Q: What chemical problem does this site on a DUF59 domain-containing protein from Thermoprotei pose?

A: Its strands mix hydrophobic and charged side chains, so a nanobody must cover greasy surface while accommodating lysines and glutamates. All structures and outcomes here come from prediction, not measurement.

Q: We number each chain sequentially.

The target is: MASLINEAIELYNRFRAPEAKAKLVKIERDKVYVLFEGTFCETCGINDWVEDFKYVLEDLNAKAELEGILEPADGSEHVRIGIFKIKS

The starting nanobody is: QVQLQESGGGLVQAGGSLRLSCAASRSIENVFTENWYRQPPGMQRELVATINDNGNADYADSVKGRFTISRDRARNTVYLQMNSLKPEDTGVYYCNALEVDDDGEKFTSYWGQGTQVTVSS

Folding the sequences together gives this model.
């Protein structure tokens, strides 16, 4: 699990930084929490940048669902945490 | 609201060691991760070390093998042991904690005020 997630993060960052950069927060059983930070695209929703991580996982032959997005309490538009469930 | 306070910075010669402490004003019950960042002169803040809620740690490549993050839950304190220091390690070091609220919908990021580390050649 961890090596798959680290590879996905590296791929995400290679092709999305500096507009969005991913960092692993934690893995809890089949759930993965990833922090996304950036200016994001002005014409794209922030949530689309978070969901792109699911598609990076699919490119690595993993099945994943985006279960939710945590928002910062201060209302910032520069950071999100995505919650991904990895299916076996 | 949690307040984080760093201490332990200072001037040290290359090859030396420092131990940074980050004390929290109370326990953080829903913490995801606790982190150390640094800001070198004239550069952006960068992640140095992470420790998650189950105790697993990760490090930037530039400090791997030289720095160790650890946590003392009884003292609400996170440490960064910095060995074999280099002039490139000079910067302001900030501690950071991420906490999720009770309903799991929002998170809060707490930052300390920073402590200066200067490594002379």
């Amino acid at each position: 699990m961890a090596s798959l997630i680290n590879e996905a993060i590296e791929l995400y960052n290679r092709f999305r930084a500096p507009e969005a950069k991913a960092k692993l927060v934690k893995i809890e059983r089949d759930k993965v929490y990833v922090l996304f930070e950036g200016t994001f695209c002005e014409t794209c929703g922030i949530n689309d940048w978070v969901e792109d991580f699911k598609y990076v996982l699919e490119d690595l032959n993993a099945k994943a669902e985006l279960e939710g997005i945590l928002e910062p309490a201060d209302g910032s538009e520069h950071v999100r945490i995505g919650i991904f469930k990895i299916k076996s | 609201q949690v307040q984080l306070q760093e201490s332990g910075g200072g001037l040290v010669q290359a090859g030396g060691s420092l131990r940074l402490s980050c004390a929290a004003s109370r326990s953080i019950e829903n913490v995801f991760t606790e982190n150390w960042y640094r800001q070198p002169p004239g550069m952006q803040r960068e992640l140095v070390a992470t420790i998650n809620d189950n105790g697993n740690a990760d490090y930037a490549d530039s400090v791997k093998g030289r720095f160790t993050i650890s946590r003392d839950r009884a003292r609400n304190t996170v440490y960064l042991q910095m060995n074999s220091l280099k002039p490139e390690d000079t910067g302001v070091y900030y501690c950071n904690a991420l906490e999720v609220d009770d309903d799991g919908e929002k998170f809060t990021s707490y930052w300390g005020q920073g402590t200066q580390v200067t490594v002379s050649s």

How does the first trial, T50S in CDR2 with G104Y and F107I in CDR3, fare?

A: It is predicted to weaken binding. The binder's Phe107 originally lies against target Leu70, Glu71, Pro72, Val79, Arg80 and Ile81, while Thr50 and Gly104 only graze the target. Isoleucine may cover that patch poorly, but no reliable pose emerges to check.

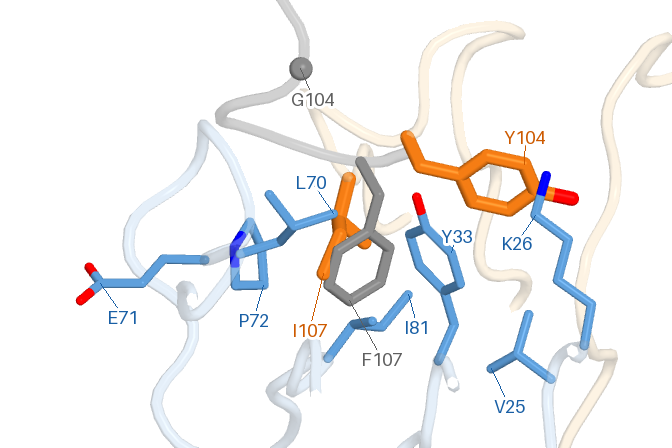
F107I and G104Y near target Leu70, Pro72 and Ile81, with old side chains gray, new ones orange and target residues blue. Each close-up shows one of several predicted models, with close polar atoms joined by dashes; some don't hold up in repeat predictions, and the text doesn't count them.

Q: What about N52D and D53E in CDR2?

A: Predicted affinity increases, making this the incumbent. Asp52 rests against target Lys26, which asparagine only brushed, and Glu53 keeps the salt bridge to it, despite nearing target Glu28. Extra negative charge beside the lysine plausibly helps.

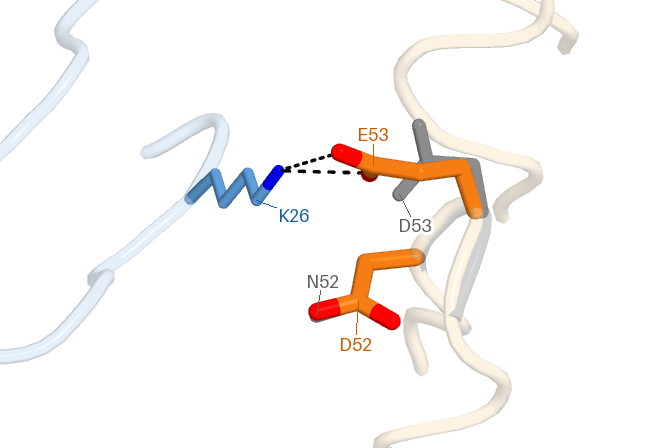
D53E and N52D beside target Lys26, with the old binder laid onto the new pose.

Q: And F32M in CDR1, with F107L?

A: Predicted binding is much weaker. The binder gives up one ring against target Val25, Lys26 and Tyr33, and another against the patch around Pro72. With the pose uncertain, neither loss can be singled out.

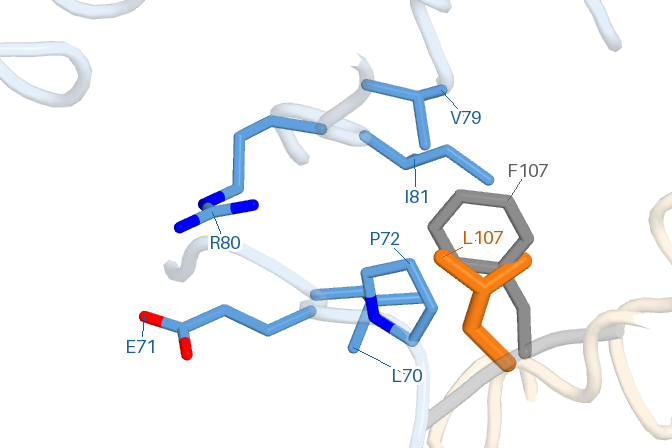
F107L beside target Leu70, Pro72, Val79 and Ile81.

Q: Suppose F107L comes with D52H?

A: That is computed to be strongly unfavorable, with no dependable pose. Histidine removes a negative charge beside target Lys26, and leucine lacks phenylalanine's broad face; either could matter.

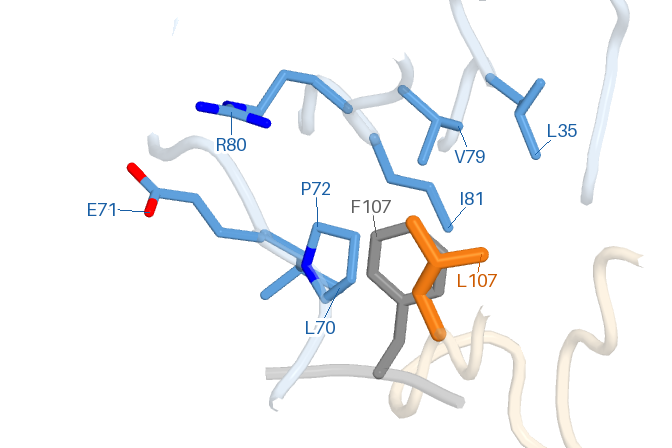
F107L near target Leu35, Leu70, Val79 and Ile81.

Q: What follows from E53S, with L98V in CDR3?

A: Predicted affinity decreases. Serine cannot keep Glu53's salt bridge to target Lys26, and valine may fall short of target Val25, which Leu98 touches. Both are inferences, since the new placement is unresolved.

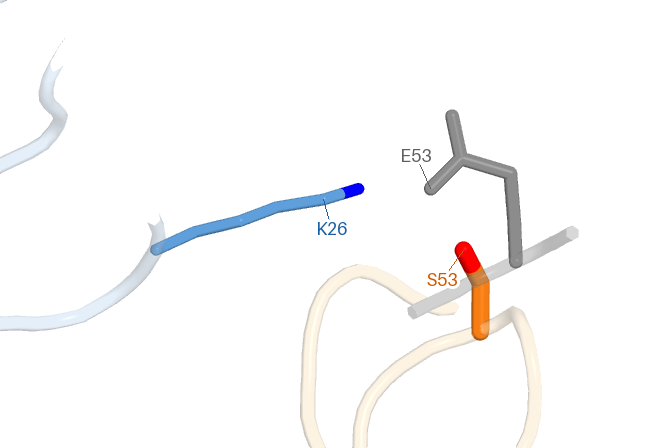
E53S beside target Lys26.

Q: How about D52E, with T108V in CDR3?

A: The pair is predicted to weaken binding. Glutamate lengthens the acid resting on target Lys26, and valine removes a hydroxyl from a residue skimming target Ala73. No trustworthy pose shows which matters.

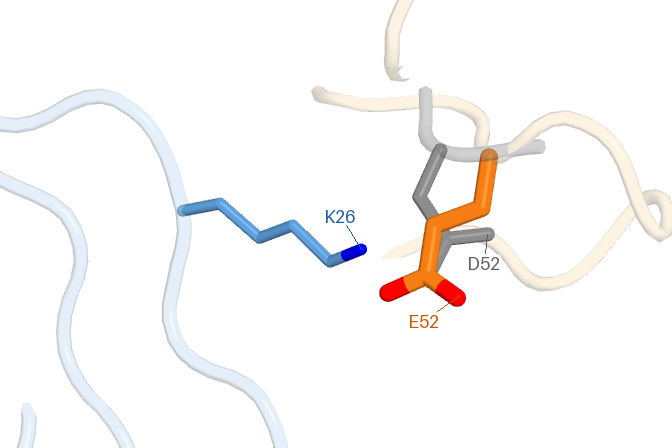
D52E beside target Lys26.

Q: And T33S in CDR1, with F107L?

A: Predicted binding is weaker, and the pose is unclear. The binder's Thr33, which touches target Lys26, loses a methyl group, but removing the extensively packed Phe107 ring is the likelier cost.

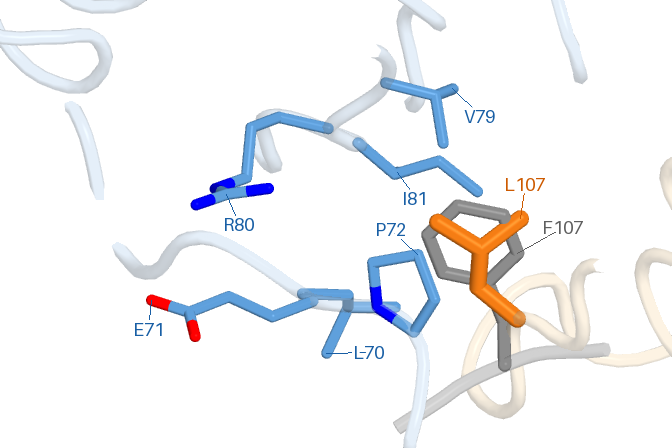
F107L near target Glu71, Pro72, Arg80 and Ile81.

Q: What do F32L and T33N in CDR1 do, with K106R in CDR3?

A: Together they are computed to be favorable and become the incumbent. Leu32 keeps target Val25 and Tyr33 but leaves Lys26. The binder's Asn33 shifts from Lys26 to Val25, hydrogen-bonding to its backbone. Arg106 touches target Glu71 and Ala73 without lysine's salt bridge to Glu71. In the framework, Tyr37 gains a hydrogen bond to target Lys23, while Gln44 loses one to Lys21. A better CDR1 fit is possible, though no edit is isolated.

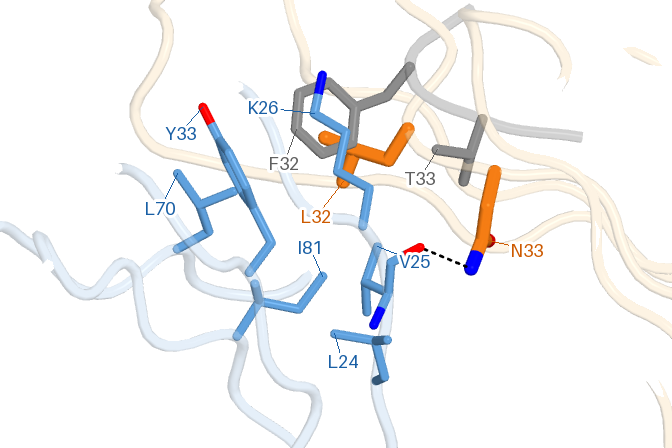
F32L and T33N near target Val25, Lys26 and Tyr33.

Q: Next, L32Y with E105K in CDR3?

A: Predicted affinity decreases sharply, leaving no credible pose. Tyrosine may crowd target Val25 and Tyr33, where leucine fits. Glu105 bonds to target Glu71 through backbone atoms, which lysine also has, so that contact says little about the charge reversal.

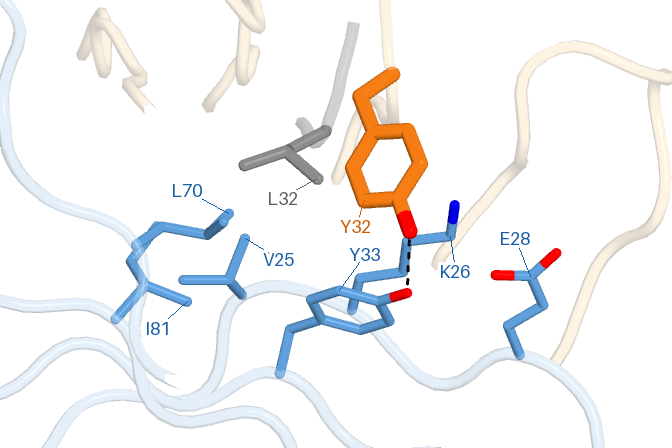
L32Y near target Val25, Lys26 and Tyr33.

Q: What about V100I and D101Y in CDR3?

A: They are computed to be unfavorable. Ile100 and Tyr101 settle against target Leu70 and Ala73 respectively, which the old residues hardly reached. The added contact does not explain the decline.

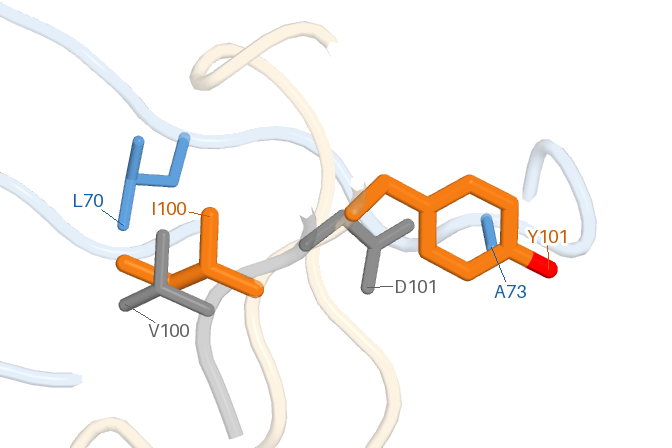
V100I and D101Y beside target Leu70 and Ala73.

Q: And E53Q with L98W?

A: Predicted binding is far weaker. Glutamine lacks the charge for the salt bridge to target Lys26, and tryptophan may be too bulky for leucine's place against target Val25. There is no firm pose to confirm either idea.

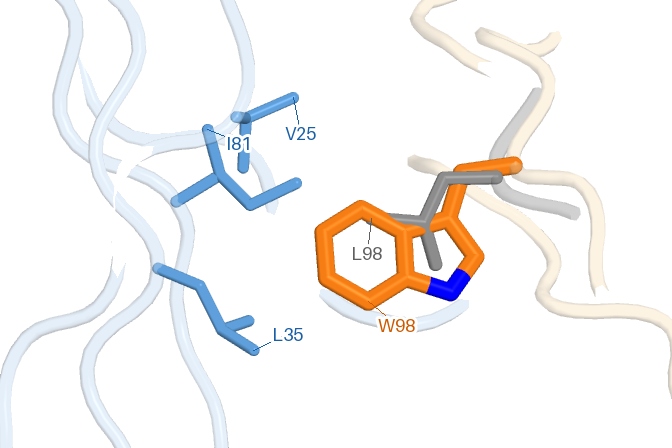
L98W near target Val25, Leu35 and Ile81.

Q: How do N33E and F107M fare?

A: They are predicted to weaken binding greatly, and the placement becomes uncertain. Glutamate cannot donate a side-chain hydrogen bond to the backbone of target Val25 as asparagine can, and flexible methionine may replace the ring near target Pro72 poorly.

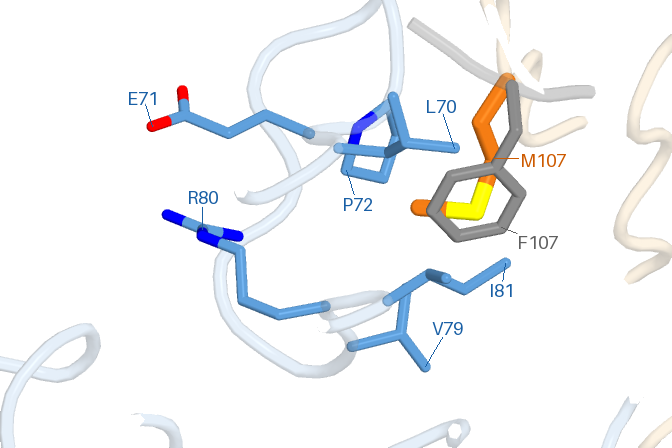
F107M beside target Leu70, Pro72, Val79 and Ile81.

Q: What about N33S with E53D?

A: Predicted affinity increases, and both edits enter the incumbent. Ser33 still touches target Val25 without the backbone hydrogen bond, and Asp53 retains the Lys26 salt bridge. The binder's Asp58 now meets target Leu24, while Tyr37 trades its hydrogen bond to Lys23 for packing. Shorter side chains may let the surfaces settle together.

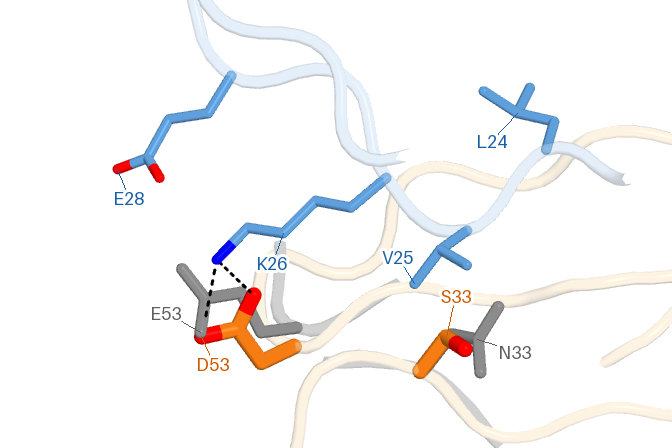
N33S and E53D near target Val25, Lys26 and Glu28.

Q: And A57T in CDR2, with S109Q in CDR3?

A: These are predicted to strengthen binding and are carried forward. Position 57 makes no lasting contact before or after, and Gln109 merely grazes target Leu35 and Val79, where serine had no steady contact. That hardly accounts for the gain.

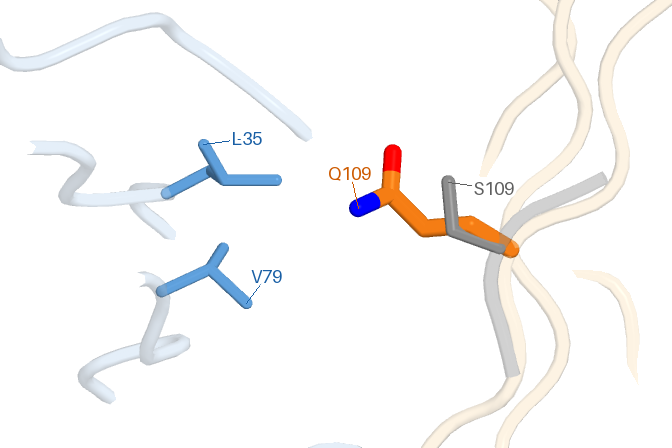
S109Q near target Leu35 and Val79.

Q: What happens with D52A and R106K?

A: Predicted affinity is essentially unchanged, so the incumbent stays. Ala52 still touches target Lys26, and Lys106 keeps Glu71 and Ala73. The binder's Asn54 and Asn56 gain hydrogen bonds to the backbone of target Ile27. Charge at 52 appears dispensable here, though those bonds may compensate.

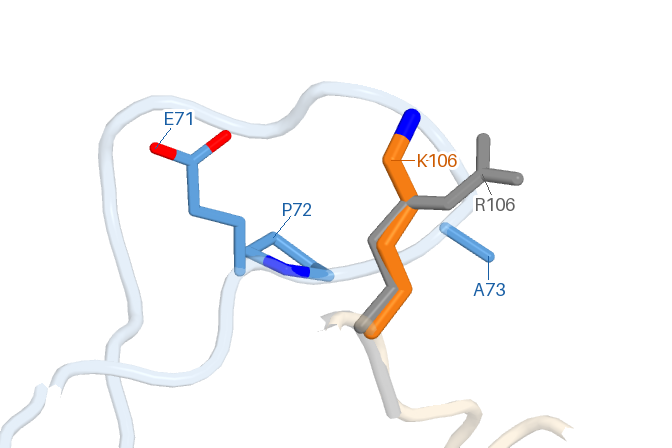
R106K beside target Glu71, Pro72 and Ala73.

Q: How about D58N in CDR2, with D103A in CDR3?

A: Predicted binding is about the same, and neither edit is kept. Asn58 stays against target Leu24 but loses the hydrogen bond to Asn6, suggesting that bond adds little. Position 103 has no steady contact either way.

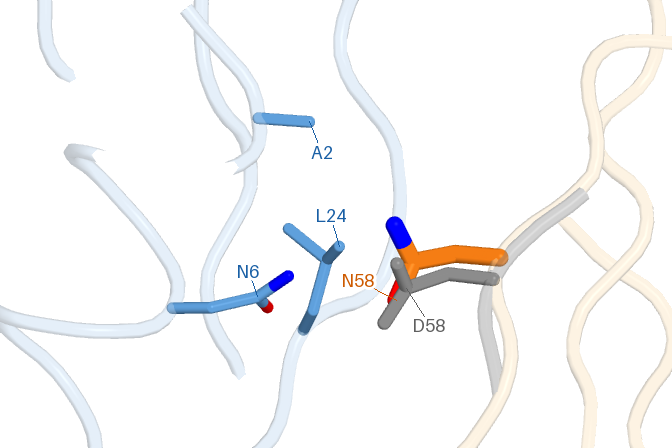
D58N near target Ala2, Asn6 and Leu24.

Q: And L32F with D52E?

A: The combination is computed to be strongly unfavorable. Phe32 keeps target Tyr33 but exchanges Val25 for Lys26. Glu52 stays on Lys26 and adds a hydrogen bond to the backbone of target Ile27. The binder's Leu98 shifts from target Leu35 to Ile81, and Arg106 loses Glu71. Two larger side chains near Lys26 may displace the binder.

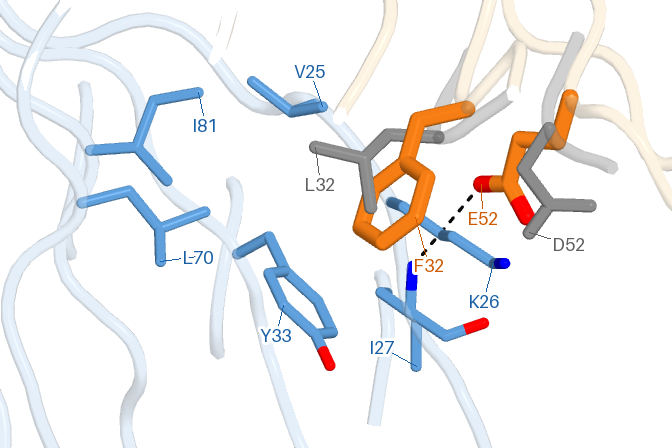
L32F and D52E near target Val25, Lys26, Ile27 and Tyr33.

Q: Which design comes out best?

A: The incumbent from trial 14, carrying F32L, T33S, N52D, A57T, K106R and S109Q, with Asp53 restored. Its predicted binding is far stronger than the starting design's, and its modelled interface is confident.

Its sequence is: QVQLQESGGGLVQAGGSLRLSCAASRSIENVLSENWYRQPPGMQRELVATIDDNGNTDYADSVKGRFTISRDRARNTVYLQMNSLKPEDTGVYYCNALEVDDDGERFTQYWGQGTQVTVSS

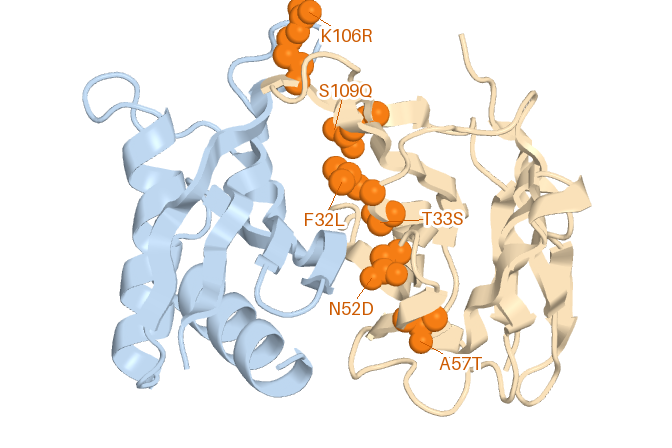
The final complex, with the target pale blue, the binder pale orange and side chains that differ from the start as orange spheres.

Q: What does this target want from a binder?

A: The predictions favor phenylalanine at binder position 107, spread over target Leu70, Pro72, Val79 and Ile81, with backbone hydrogen bonds from 105 and 107 to the stretch from Glu71 to Ala73. They favor leucines at 32 and 98 and a small polar residue at 33 around target Val25, plus an acid at 53 for target Lys26. Position 52 tolerates aspartate or alanine, and 106 arginine or lysine.

They argue against replacing Phe107 with isoleucine, leucine or methionine, neutralizing 53, resizing Leu98, returning a ring to 32, or enlarging 52. Every edit came with at least one other, so these preferences remain inferences from combinations.